Mutational analysis of a minibinder against a Caudoviricetes tail assembly chaperone

The target is a tail assembly chaperone from Caudoviricetes.

Target sequence: MTVKETLTTAKELLQTSGWAKGDLIKDDGCLCALGAVGLATGHEAAIRGDDYDIFDEDPKASAAVKALVDQIPEKTLKKLWLDTSNPDYSFIHEFNDAPDTSEEDVLALFDKAIQAQGE

Starting binder sequence: SELEEAEEAMRLMEEYKRAGELPPDARERLLWKYGRFLGALGNPNKAKHYHKTFMASVAFVLKKIEEARAQ

The two are predicted to dock like this:
């Protein structure tokens, strides 16, 4: 799967299963942005076990997460006190869970990342 | 331990606050992450992740404090 296909699948999973804060996946099936990428890359067991290591270890998950991180506005990262010189997958978790972040904001992040992949 | 490290980091941040060197919004973010870590102590995988992200934020805030002092 391409990065674009992964991001598209993850966005569809968010829309179908419901969006969440605080967990990769909730008991009712709602997903945060990272959880959706984890499912789209075939890591359901890891996601249900709160295993974040797959976002460093699996090239497909890592590339999708990097594409999302690249689209978070610098102003937003600064407001969240995230070190822009050391970006990693946790920036997605921090963005998703921030008090001011809405489902619309998360879906827009996916759209921007998908568009940045081309086509 | 992860809990002892996080507690020590928060004590240090309160020292900076009392000295007037901790931006209020940085303190608010650190408290939020600290509380999230504490809430995860019953889940080792979550606790590991939240400890890592909390300590990374502590390091970043310390870096910004030191940069401000150098100016």
């Amino acid at each position: 799967m391409t990065v674009k296909e992964t991001l598209t699948t993850a966005k569809e999973l968010l829309q179908t299963s419901g969006w969440a804060k605080g967990d990769l996946i909730k008991d009712d099936g709602c997903l945060c942005a990272l959880g959706a990428v984890g499912l789209a890359t075939g890591h359901e067991a890891a996601i249900r076990g709160d295993d974040y290591d797959i976002f460093d270890e699996d090239p497909k998950a890592s590339a999708a997460v990097k594409a999302l991180v690249d689209q978070i506005p610098e102003k937003t990262l600064k407001k969240l006190w995230l070190d822009t010189s050391n970006p990693d997958y946790s920036f997605i978790h921090e963005f998703n869970d921030a008090p001011d972040t809405s489902e619309e904001d998360v879906l827009a992040l996916f759209d921007k990342a998908i568009q940045a992949q081309g086509e | 331990s992860e809990l002892e490290e996080a507690e020590e980091a928060m004590r240090l941040m309160e020292e900076y606050k009392r000295a007037g060197e901790l931006p209020p919004d940085a303190r608010e973010r650190l408290l939020w992450k600290y509380g999230r870590f504490l809430g995860a102590l019953g889940n080792p995988n979550k606790a590991k992740h939240y400890h890592k992200t909390f300590m990374a934020s502590v390091a970043f805030v310390l870096k910004k404090i030191e940069e401000a002092r150098a100016q």

All structures and binding effects described here are computational predictions, not measurements.

The first variant, binder mutation H49S, looks like a step backward in predicted binding from the starting design, which serves as the reference until a variant improves on it. In binder helix 3, H49 rests against target Y52 and Y89. Serine trades both contacts for a hydrogen bond to target H93, which probably does not repay the lost aromatic packing. Among other shifts, binder D25 also loses contact with target W81.

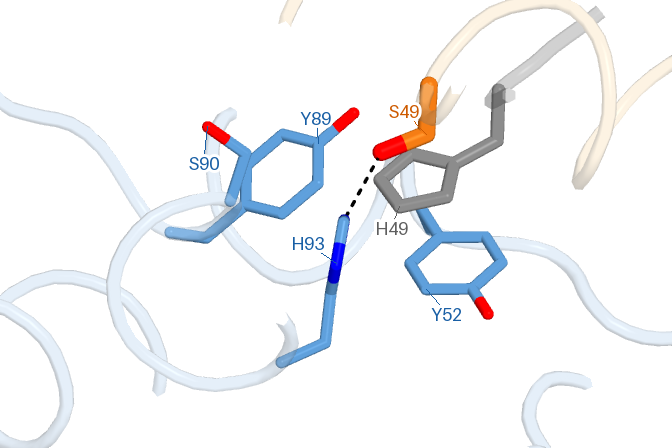
H49S is shown with the old side chain in gray, the new one in orange, and target Y52, Y89, S90 and H93 in blue. Dashes in these pictures mark polar contacts in a single prediction; the text goes by what most predictions agree on, which may be fewer bonds.

With F60H, also in helix 3, predicted affinity stays near that of the reference. Histidine lies against target W81, L82 and D83 as phenylalanine does, suggesting that either flat ring can cover this loop. The reference keeps F60.

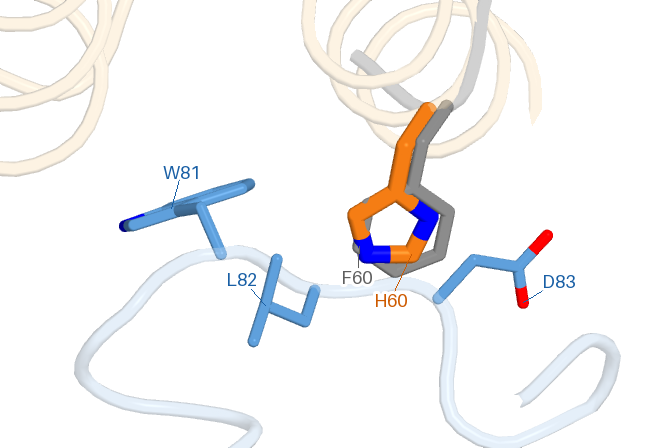
F60H is shown with target W81, L82 and D83.

Modelling suggests that W32N, in helix 2, hinders recognition of the target. The tryptophan leans on target D97, whereas asparagine finds no stable partner, probably because it is too short. The salt bridge between binder R29 and target E94 is also lost.

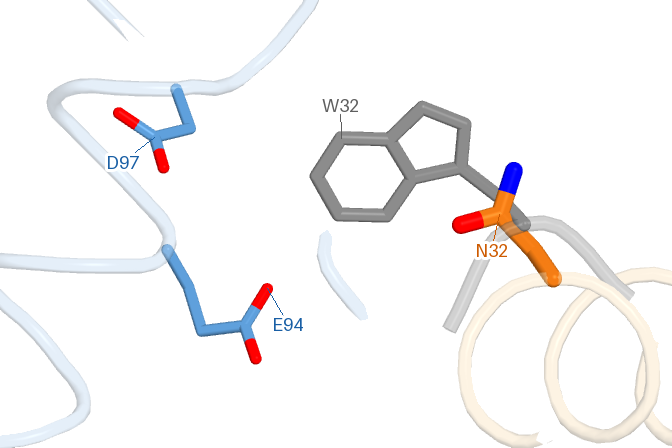
W32N is shown with target E94 and D97.

The A26N mutant looks like a large step backward in predicted binding. Both residues contact target W81 from helix 2, but with asparagine present, binder V61 no longer meets that ring. A larger, polar side chain may disturb the close fit around the tryptophan.

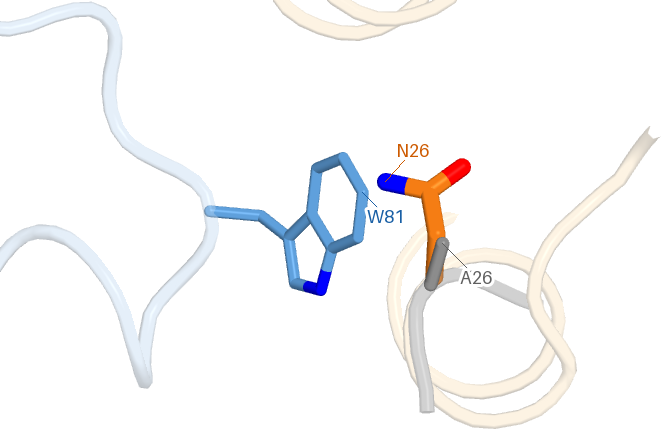
A26N is shown with target W81.

With D25I, in helix 2, computed affinity falls below that of the reference. Aspartate both lies against target W81 and hydrogen bonds to it, while isoleucine only grazes it. The mutation appears to give up a polar interaction without supplying useful packing in return.

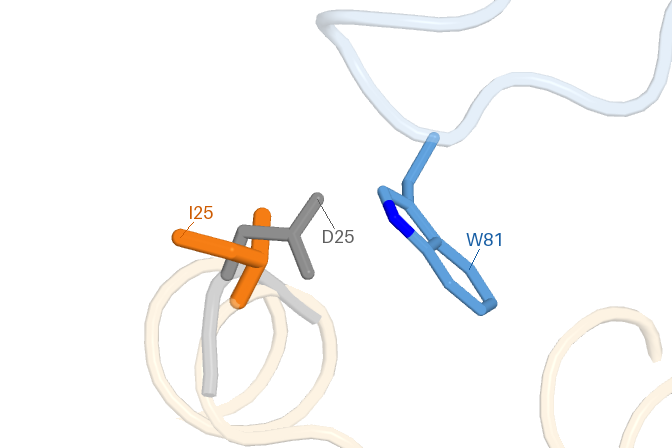
D25I is shown with target W81.

The model suggests that A26L impairs recognition. Leucine maintains the contact with target W81, but binder V61 again loses its own. Because a nonpolar residue causes the same loss as asparagine, size is a likelier common cause than polarity.

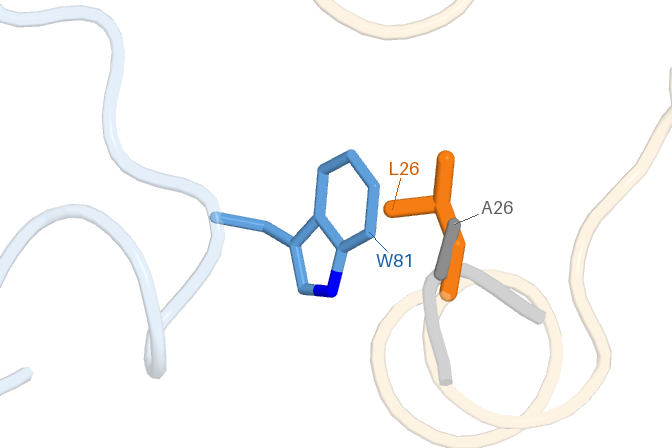
A26L is shown with target W81.

The D25F mutant looks like a major setback in the predictions. Phenylalanine forfeits the hydrogen bond to target W81 and scarcely reaches its ring. Binder K33 and S57 gain hydrogen bonds to the target backbone, but binder R29 loses its salt bridge to target E94. These shifts suggest that the bulky ring is hard to accommodate.

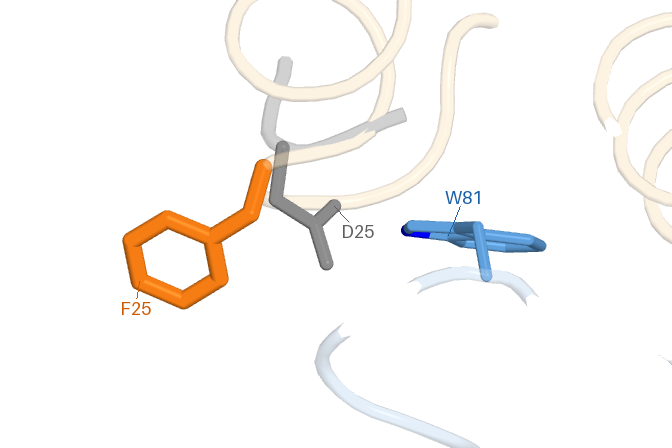
D25F is shown with target W81.

With D25V, predicted affinity is retained, and the reference is unchanged. Valine cannot form aspartate's hydrogen bond to target W81, but unlike isoleucine and phenylalanine it stays seated against the ring. The bond therefore seems dispensable when a compact side chain preserves contact.

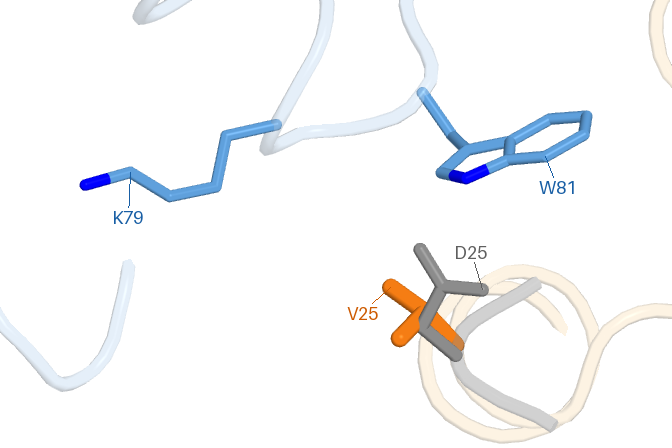
D25V is shown with target K79 and W81.

Modelling indicates that A26I hinders recognition. Isoleucine contacts target W81 as alanine does, but binder P23 and V61 both lose touch with it. Added bulk at position 26 again appears to keep the tryptophan from its other partners.

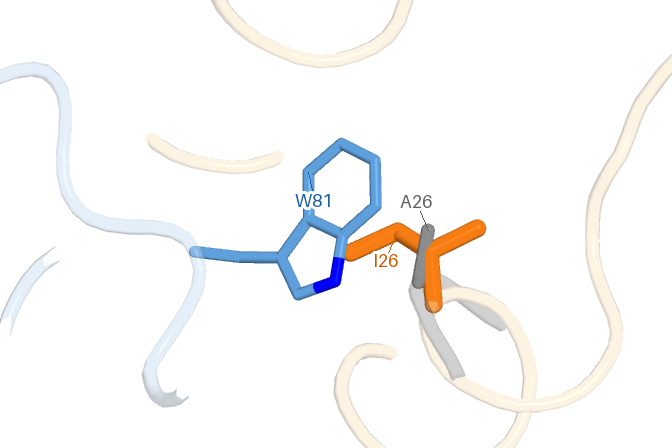
A26I is shown with target W81.

The D25S mutant looks like an improvement in predicted binding and becomes the reference. Serine gives up aspartate's packing against target W81 but keeps the hydrogen bond. Elsewhere, binder R29 gains contact with W81, binder W32 reaches target P99, and binder R36 adds a salt bridge to target D97. A small, neutral hydrogen-bonding group may let helix 2 settle more favorably.

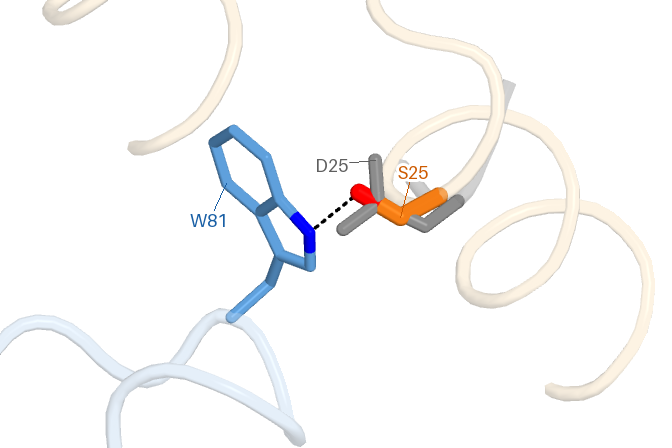
D25S is shown with target W81.

With K33R added in helix 2, computed affinity improves, and the double mutant becomes the reference. Lysine lies against target E94 and forms a salt bridge with it. Arginine keeps the bridge and adds a hydrogen bond to the backbone of target L80, plausibly because its broad guanidinium group can serve two partners. The gain comes even though binder R29 loses its polar links to those two residues and binder R36 loses its bridge to target D97.

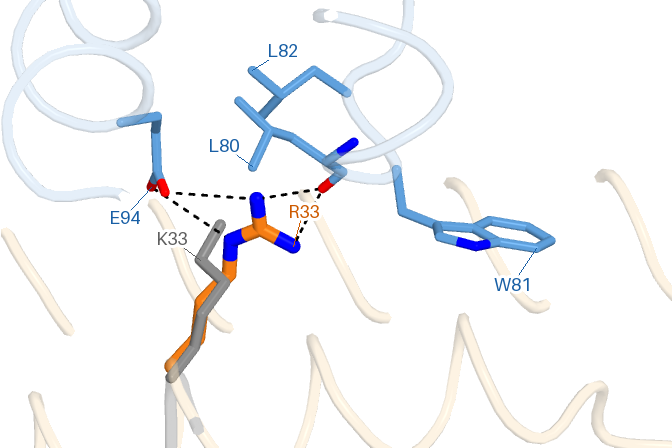
K33R is shown with target L80, W81, L82 and E94.

The model suggests that T53V, in helix 3, enhances recognition, and the mutation joins D25S and K33R in the reference. Threonine and valine both make only marginal contact with target S90, H93 and E94, so the contacts do not explain the gain. Replacing a hydroxyl with a methyl group might lower the cost of excluding water here.

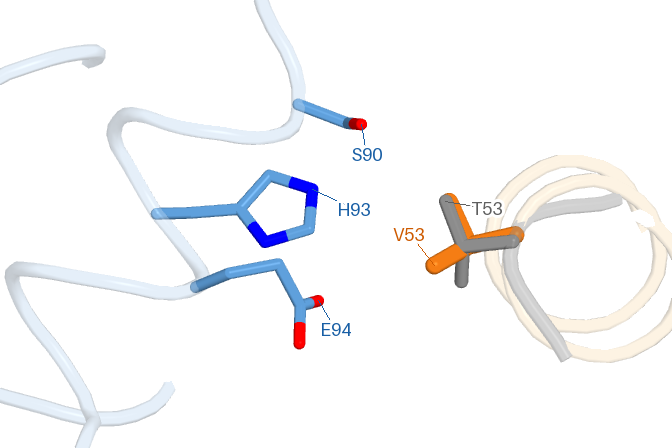
T53V is shown with target S90, H93 and E94.

The N45Y mutant looks neutral in the predictions and is not carried forward. At this helix 3 position, tyrosine preserves the contact with target D50 but drops asparagine's hydrogen bond to the backbone of target G49. That bond may contribute little, or the larger ring may compensate for it.

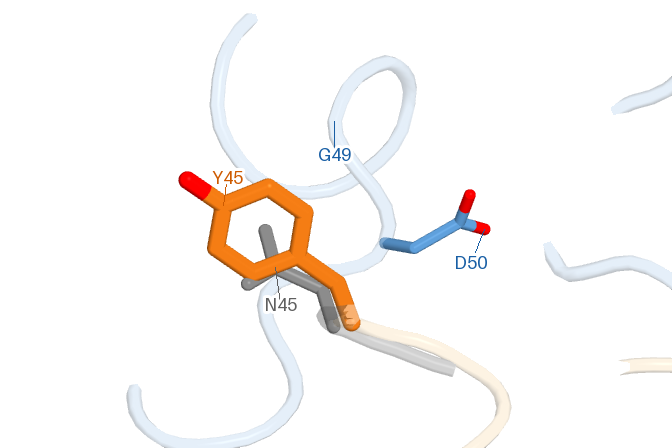
N45Y is shown with target G49 and D50.

With K52M, in helix 3, expected affinity is about the same, and the reference keeps lysine. A hydrogen bond to target Y89 gives way to a glancing contact from methionine, which suggests that this bond is not a major contributor.

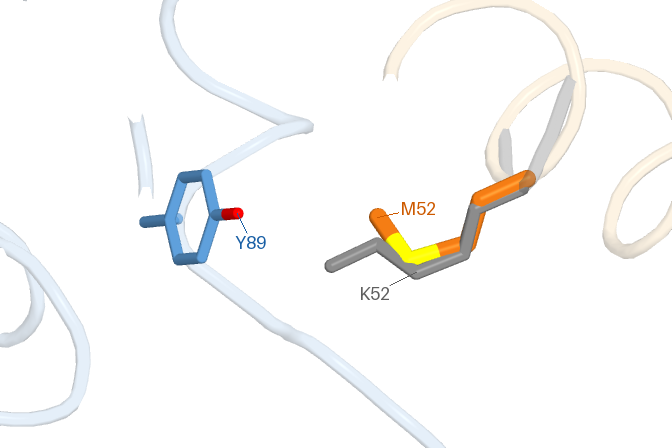
K52M is shown with target Y89.

Modelling suggests that R29Q, in helix 2, has little effect on recognition, and it is not adopted. Glutamine lies along target L80 and W81 just as arginine does. Since binder R29 no longer forms a salt bridge in this reference, its packing probably matters more than its charge.

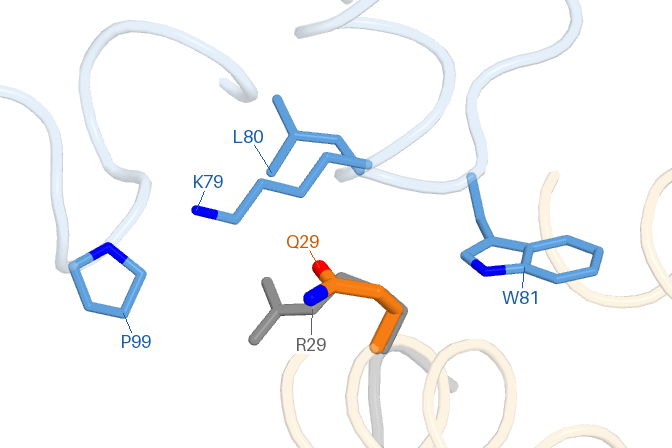
R29Q is shown with target K79, L80, W81 and P99.

The A26Y mutant looks like a large step backward in predicted binding. Tyrosine still contacts target W81, but binder P23 and K64 no longer do. As with the other replacements of this alanine, the larger side chain seems to crowd the space around the tryptophan.

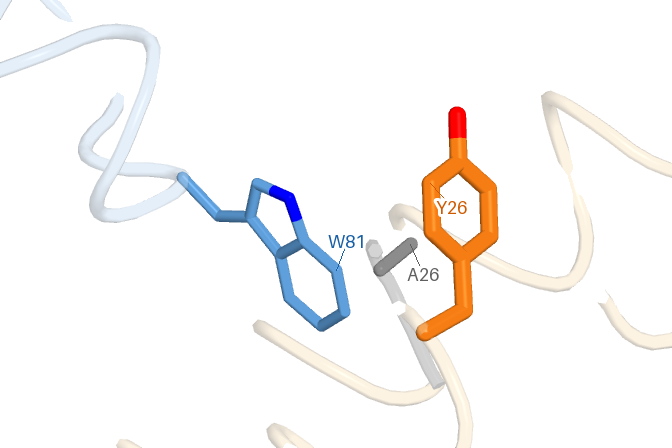
A26Y is shown with target W81.

With H49N, predicted affinity is retained, and the reference stands. Histidine here rests against target Y52 and Y89 and hydrogen bonds to target H93. Asparagine keeps the Y52 and H93 interactions and engages Y89 through a hydrogen bond instead. Staying in touch with both tyrosines may be why it fares better than serine, although the two are tested in different references.

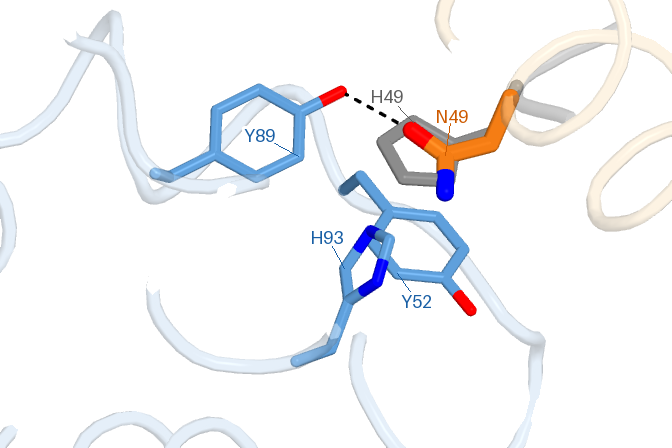
H49N is shown with target Y52, Y89 and H93.

The best design overall carries D25S, K33R and T53V. It is predicted to bind far better than the starting design, and its interface is modelled with confidence.

Final binder sequence: SELEEAEEAMRLMEEYKRAGELPPSARERLLWRYGRFLGALGNPNKAKHYHKVFMASVAFVLKKIEEARAQ

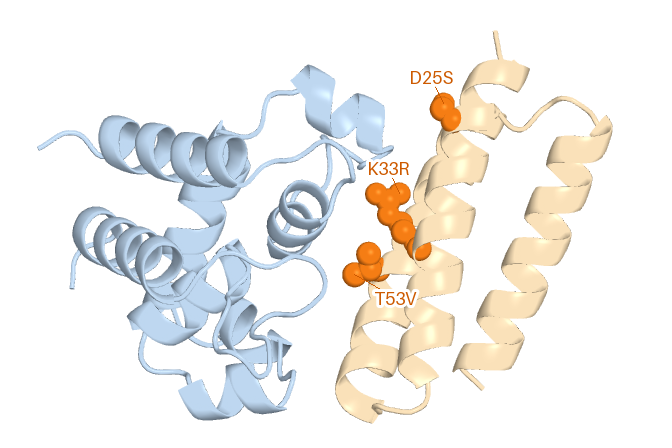
The final complex is shown with the target in pale blue, the binder in pale orange, and the side chains changed by D25S, K33R and T53V as orange spheres.

The predictions favor a binder that closely surrounds target W81, here with P23, S25, A26, R29, F60, V61 and K64. Binder position 26 does best as alanine, and position 25 as a small, hydrogen-bonding serine. Arginine is favored at binder position 33, where it links target E94 to the L80 backbone, while binder R36, K46 and K63 supply positive charge opposite target E94, D23 and D83. Binder position 32 favors tryptophan over asparagine, position 49 a residue that reaches both target Y52 and Y89, and position 53 valine over threonine.

The binder tolerates R29Q, N45Y, H49N, K52M and F60H individually, without predicted gain. The changes to avoid, according to the predictions, are enlarging position 26, placing a hydrophobic residue larger than valine at position 25, and shortening position 32 or 49 so far that its packing against the target is lost.